# Fitting a nanobody to a bacterial helix-turn-helix protein

The target, a bacterial HTH cro/C1-type domain-containing protein: MSAKNPKCIEFGMTVRVIREGLGFSQEAFADRAQVHRTYIGGIERGERNPTLTMIHRLAGALGVPPGRLFEPDDGFGVEKVR

The starting nanobody: DVQLVESGGGLVQAGGSLRLSCAASGFTFSDYYMYWGRQAPGKGREWVSGIIPDGSLRAYASSVKGRFTISRDNAKNTLYLQMNNLKPEDTALYYCVKPKSKDYSGGFFDDKYYYWGQGTQVTVSS

Backbone model:
């Protein structure tokens, strides 16, 4: 397995915590985003680098604006430990 | 058998600090996302903080960001929550939470997908 991109890891954690906080299973989220659950799993683990249009679909499926997926200090903020 | 044992709760004055610990056993701790949840009197459960398996990324609810710090020690199978500048609204039963699968997770409040510990009480007086 290739080294994961740190930006994909950060994005994936943000998606995961928002989905979890809203009470969605990965299957329910995948259905709303019209993708397979394994794709959602890969996103959340930082294994996939989604396109701009996919980012908008993920945000729509979560009921948030796309920018919310990049806001570390608003709500379910994600921060690096170092 | 999965075991999650929280400790470190207590009564503290507003502005004070507490450090919660969760001793985990019965699974490979370092493979899993870990979380803290809480439940205040008369309210539903609330997602508080989460941390990825290797500890390099942490996430916080907006109500606690800047005041609480989640951490983990994978060598000791222990999850921590350092709580500073405590407020009366932080009064709650605090739970250590583990997803049942390292690869798949459901909604955070669904016991079908998550193990929740017994909780440790934190009471913040004004």
């Amino acid at each position: 397995m290739s080294a994961k991109n740190p930006k994909c890891i950060e994005f994936g954690m943000t998606v995961r915590v928002i989905r979890e906080g809203l009470g969605f299973s990965q299957e329910a989220f995948a259905d709303r985003a019209q993708v397979h659950r394994t794709y959602i799993g890969g996103i959340e683990r930082g294994e996939r680098n989604p396109t701009l249009t996919m980012i908008h679909r993920l945000a729509g499926a979560l009921g948030v604006p796309p920018g919310r997926l990049f806001e570390p200090d608003d709500g379910f903020g994600v921060e690096k430990v170092r | 058998d999965v075991q999650l044992v929280e400790s470190g709760g207590g009564l503290v004055q507003a502005g004070g600090s507490l450090r919660l610990s969760c001793a985990a056993s019965g699974f490979t701790f370092s493979d899993y996302y870990m979380y803290w949840g809480r439940q205040a009197p008369g309210k539903g459960r609330e997602w508080v903080s989460g941390i990825i398996p290797d500890g390099s990324l942490r996430a916080y609810a907006s109500s606690v960001k800047g005041r609480f710090t989640i951490s983990r020690d994978n060598a000791k199978n222990t999850l921590y929550l350092q709580m500073n500048n405590l407020k009366p609204e932080d009064t709650a039963l605090y739970y250590c939470v583990k997803p049942k699968s390292k690869d798949y997770s459901g909604g955070f409040f669904d016991d079908k997908y998550y193990y929740w510990g017994q909780g440790t009480q934190v009471t913040v007086s004004s």

The site includes a target helix bearing nonpolar Ile9, Met13 and Val17 beside charged Arg16, Arg19 and Glu20, along with neighboring helices and loops. All structures and outcomes here come from a prediction model, and real binding may differ.

Residues are numbered sequentially along each chain, not by an antibody scheme. Every replacement is in the binder, and each trial is compared with the baseline, the best design so far.

## The CDR3 loop

What does p.Pro99Val/p.Gly106Pro do? It ranks lower. The pair removes one rigid proline and introduces another, but neither this variant nor the starting design is placed reliably on the target, so contacts cannot explain the result.

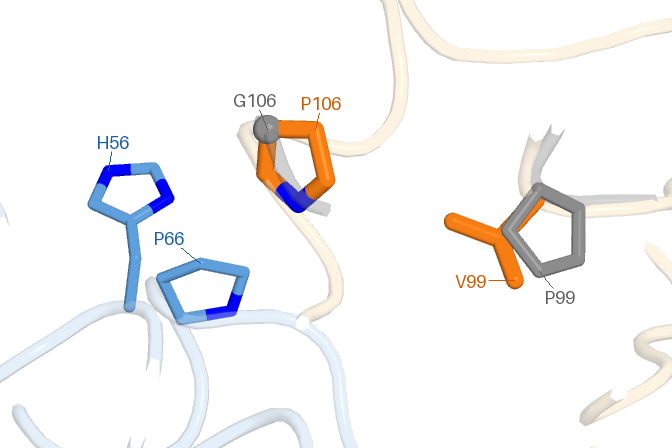
p.Pro99Val/p.Gly106Pro near target His56 and Pro66, with the old binder laid onto the new pose, old side chains gray, new ones orange and target residues blue. In every panel, a dashed line is a polar contact in that particular model; the text follows the consensus of the predictions, so the two can differ.

How does p.Phe108Ser/p.Tyr113Phe fare? Predicted affinity is lower. The loop gives up an aromatic ring at one position and a hydroxyl at the other, and its placement remains uncertain.

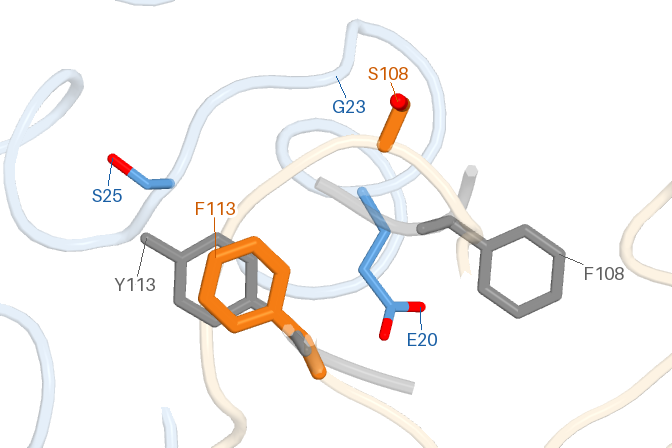
p.Phe108Ser/p.Tyr113Phe with target Glu20, Gly23 and Ser25.

What comes of p.Gly106Tyr/p.Tyr114Ser? The nanobody is predicted to bind more weakly. A flexible glycine becomes bulky and a tyrosine becomes small, without producing a dependable binding mode.

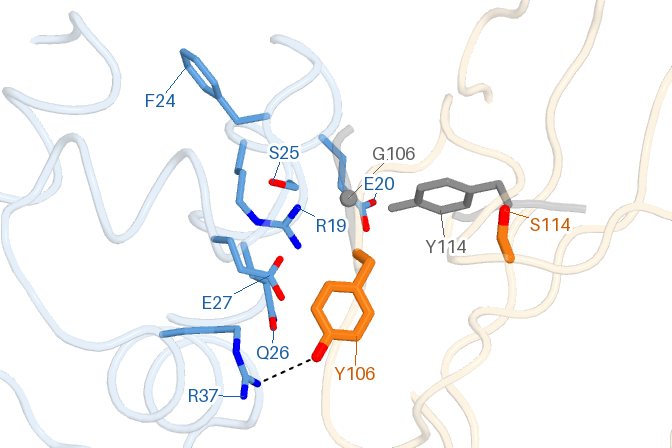
p.Gly106Tyr/p.Tyr114Ser near target Arg19, Glu20 and Gln26.

## Across the binding loops

What is the effect of p.Tyr35Ala/p.Ser105Tyr? The design ranks lower. CDR1 loses a ring while CDR3 gains one, and the complex is too uncertain to interpret.

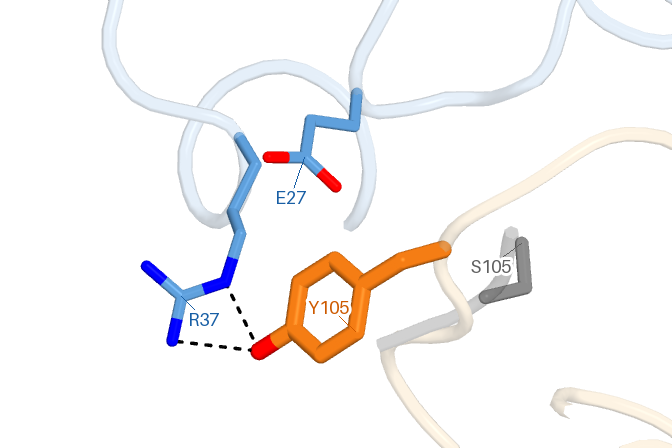
p.Ser105Tyr by target Glu27 and Arg37, with the old binder overlaid on the new pose.

How does p.Tyr35Asn/p.Leu57Phe compare? It is predicted to bind worse. A smaller polar residue in CDR1 accompanies a larger nonpolar one in CDR2, and no trustworthy structure helps separate their effects.

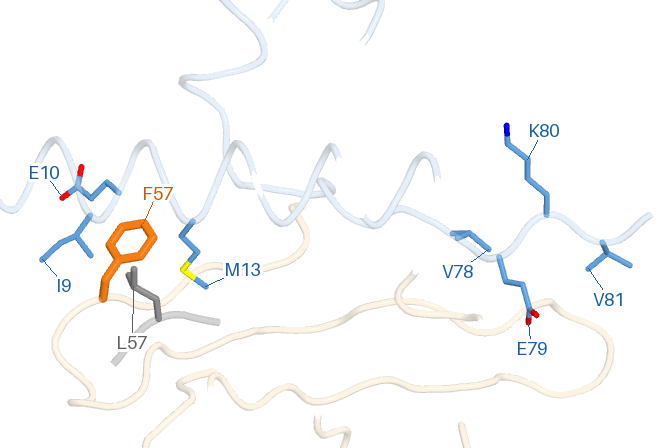
p.Leu57Phe near target Ile9, Glu10 and Met13.

What about p.Tyr33Asp/p.Arg58Glu? Predicted affinity falls. Both replacements make the binder more negative, but with its position unresolved, no particular repulsion can be blamed.

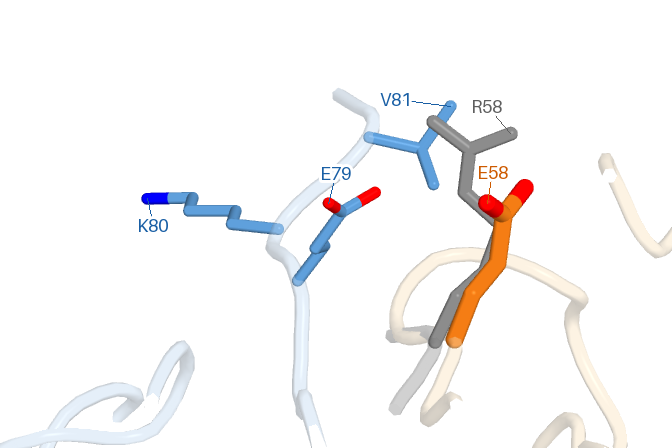
p.Arg58Glu beside target Glu79, Lys80 and Val81.

Where does p.Tyr33Phe/p.Phe108Tyr rank? It comes in lower, leaving the starting design as the baseline. In effect a hydroxyl moves from CDR1 to CDR3, and the docking stays doubtful.

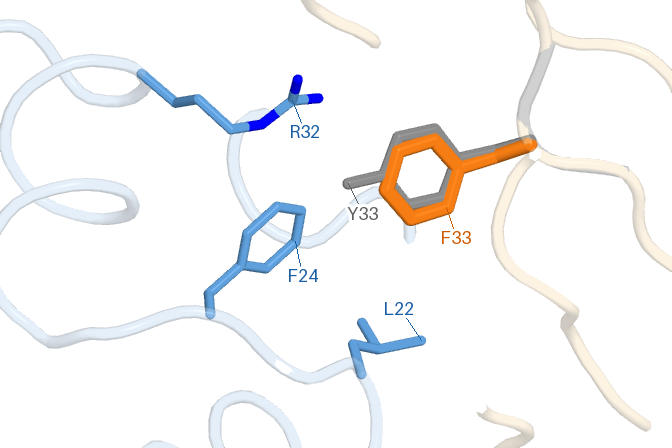
p.Tyr33Phe near target Leu22, Phe24 and Arg32, with the old binder overlaid on the new pose.

What happens with p.Tyr33Trp/p.Gly50Ile? Predicted affinity is higher, and both replacements enter the baseline. The nanobody now takes a definite position, with its Trp33 against target Met13 and Arg16 and its Ile50 against target Val17. Tryptophan's broad ring suits methionine and arginine side chains, while isoleucine supplies nonpolar surface that glycine lacks. Either or both may account for the gain.

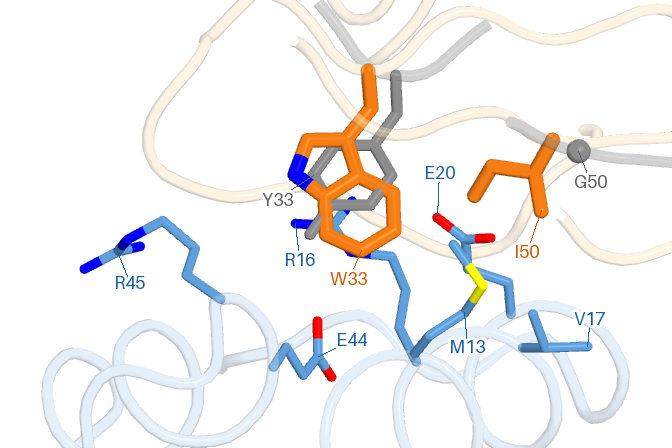
p.Tyr33Trp/p.Gly50Ile with target Met13, Arg16 and Val17.

How does p.Tyr35Gln/p.Gly106Pro turn out? It ranks far lower, and the placement becomes unreliable again. In the baseline, binder Tyr35 hydrogen-bonds to target Arg16 and Glu20, and the backbone of binder Gly106 bonds to target Arg19. Glutamine may lack tyrosine's reach, and proline may prevent the loop from bending as it needs to.

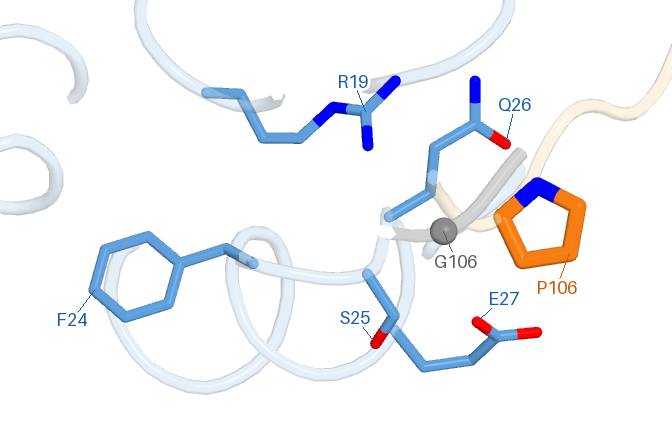
p.Gly106Pro near target Arg19, Phe24 and Gln26.

What follows from p.Trp33Ser/p.Ser56Val? Predicted binding is much weaker, with no settled arrangement. Serine probably cannot cover target Met13 and Arg16 as tryptophan does. Binder Ser56 pairs backbone to backbone with target Val81 in the baseline, and a branched valine might disturb that geometry.

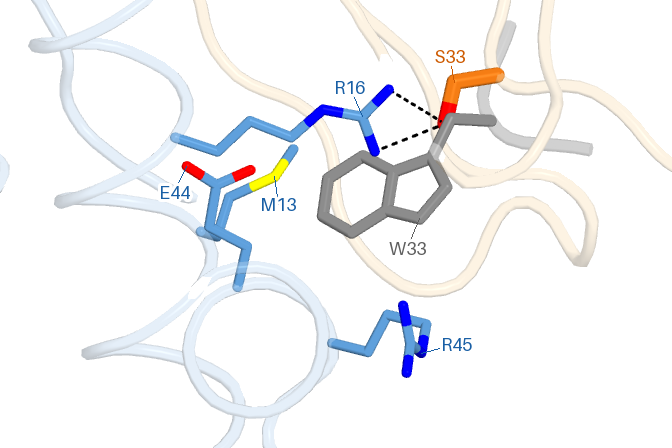
p.Trp33Ser with target Met13, Arg16, Glu44 and Arg45.

## The CDR2 and CDR3 surfaces

What does p.Leu57Phe/p.Tyr104Asn bring? The design is predicted to bind far more tightly and becomes the baseline. Binder Phe57 keeps leucine's contacts with target Ile9, Glu10, Met13 and Lys80, leaves Val78, and reaches Pro6 and Glu79. Binder Asn104 rests against target Arg37, as the tyrosine does.

Elsewhere, binder Asp103 gains a salt bridge to target Arg45 and binder Arg58 leans on target Glu79, although binder Ile52 parts from target Met13. The ring's fit and the new charge pair plausibly help, but neither replacement is tested alone. Phe57 also appears in the lower-ranked pairing with Asn35, so its context seems to matter.

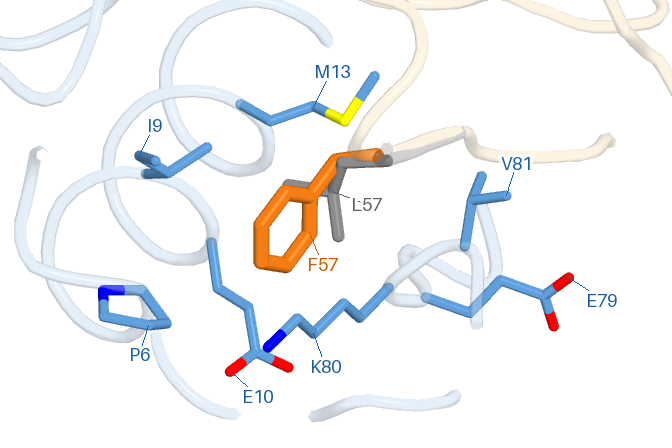
p.Leu57Phe among target Pro6, Ile9, Glu10, Met13 and Glu79.

How does p.Gly106Asn/p.Gly107Phe perform? Predicted affinity is much lower. Binder position 106 only grazes the target before and after, while Phe107 presses on target Gly21 and Gly23. Binder Ser105 gains contact with target Glu20 but loses its backbone hydrogen bond to target Gln26, and binder Arg58 loses its packing with target Glu79. The glycines probably permit a loop shape that larger residues distort.

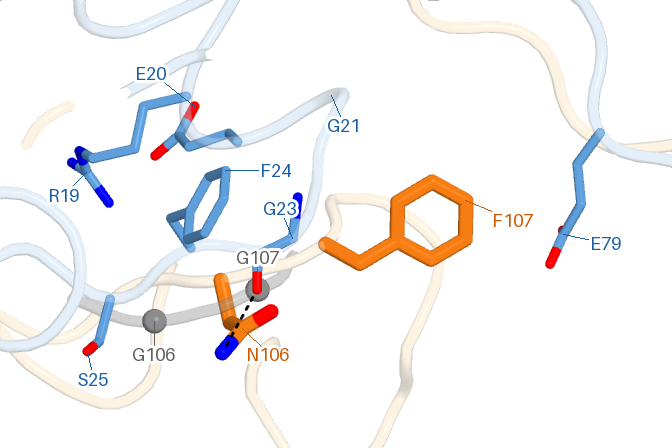
p.Gly106Asn/p.Gly107Phe by target Glu20, Gly21, Gly23 and Phe24.

What results from p.Ile50Thr/p.Arg58Ser? It ranks higher, and both replacements are kept. Binder Thr50, branched like isoleucine, still meets target Val17 but no longer Met13. Binder Ser58 merely brushes target Met13 and Asp73, giving up arginine's salt bridge and backbone hydrogen bond to target Glu79 and its packing on Glu79 and Val81. These mostly lost contacts do not explain the improvement.

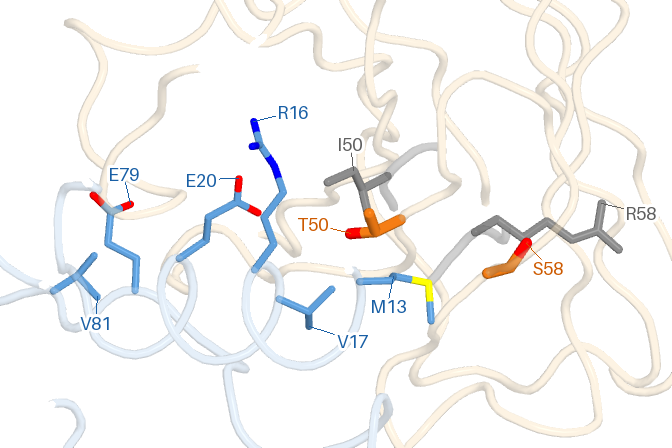
p.Ile50Thr/p.Arg58Ser with target Met13, Val17, Glu79 and Val81.

## Aromatic side chains at the interface

What does p.Trp33Arg/p.Ser56Lys do? The nanobody is predicted to bind far worse. Binder Arg33 still lies against target Arg16, bringing positive charges together, and no longer covers target Met13. Binder position 56 has no consistent partner before or after. Repulsion and lost packing are likely causes, apparently outweighing a new backbone hydrogen bond from the binder's own Arg45 to target Glu79.

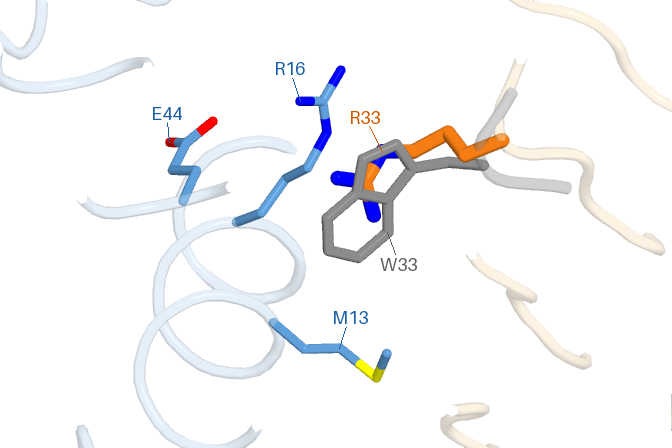
p.Trp33Arg beside target Met13, Arg16 and Glu44.

Where does p.Tyr35Ser/p.Phe109Leu land? It ranks far lower. Binder Tyr35 both touches and hydrogen-bonds to target Glu20, whereas the short serine makes no lasting contact. Binder Phe109 sits against target Glu79, but leucine only skims target Arg82. Both smaller side chains seem to fall short of their partners, and new packing of binder Asn104 on target Arg37 does not compensate.

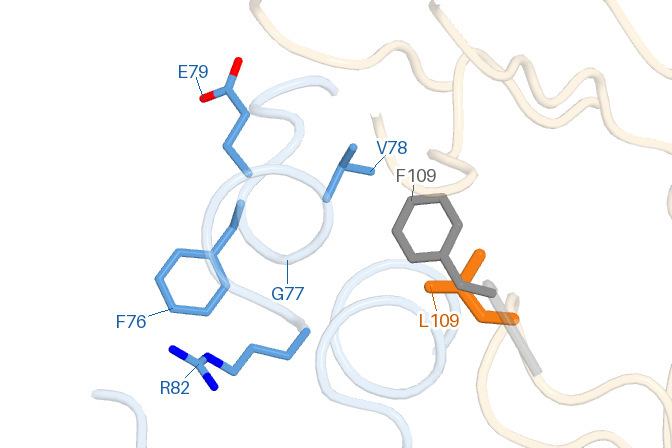
p.Phe109Leu near target Phe76, Glu79 and Arg82.

How does p.Phe57Met/p.Asn104Tyr fare? Predicted affinity is lower. Binder Met57 retains contact with target Pro6, Ile9 and Glu10 and adds Met13. Restoring binder Tyr104 exchanges a hydrogen bond to target Glu27 for glancing contact with target Gln26 and Arg37. Next door, binder Asp103 loses its backbone hydrogen bonds to target Arg16 and Gln26 and its salt bridge to target Arg45. Tyrosine may displace this part of CDR3, though methionine could also contribute.

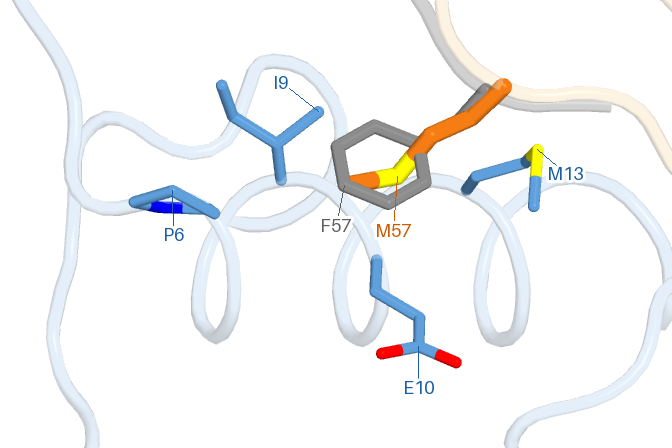
p.Phe57Met with target Pro6, Ile9, Glu10 and Met13.

## The whole interface

The best design carries p.Tyr33Trp/p.Gly50Thr/p.Leu57Phe/p.Arg58Ser/p.Tyr104Asn. It ranks far higher than the start and has a confidently modelled interface.

Its sequence: DVQLVESGGGLVQAGGSLRLSCAASGFTFSDYWMYWGRQAPGKGREWVSTIIPDGSFSAYASSVKGRFTISRDNAKNTLYLQMNNLKPEDTALYYCVKPKSKDNSGGFFDDKYYYWGQGTQVTVSS

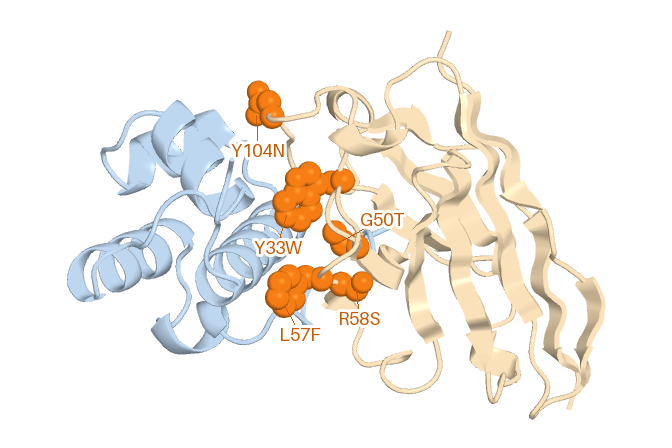
The final complex, with the target pale blue, the binder pale orange and side chains that differ from the start as orange spheres.

The predictions favor a binder that covers the nonpolar face of the target helix. That means tryptophan at binder position 33 over target Met13 and Arg16, a compact branched residue at 50 against target Val17, and phenylalanine at 57 by target Pro6, Ile9 and Glu10. Binder Trp47, Ile52 and Ala59 complete this patch, and binder Phe109 rests on target Glu79.

On the polar side, they favor hydrogen bonds to target Glu20 from binder Tyr35, Ser105, Tyr114 and the Phe108 backbone. Short polar residues suit the middle of CDR3, where binder Asp103 pairs with target Arg45, Asn104 with target Glu27, and Ser105 also with target Arg16, Arg19 and Gln26.

The predictions disfavor small or charged residues at binder position 33, shorter substitutes for Tyr35, and rigid or bulky ones for Gly106 and Gly107. Because every trial changes two residues, each of these preferences remains an inference.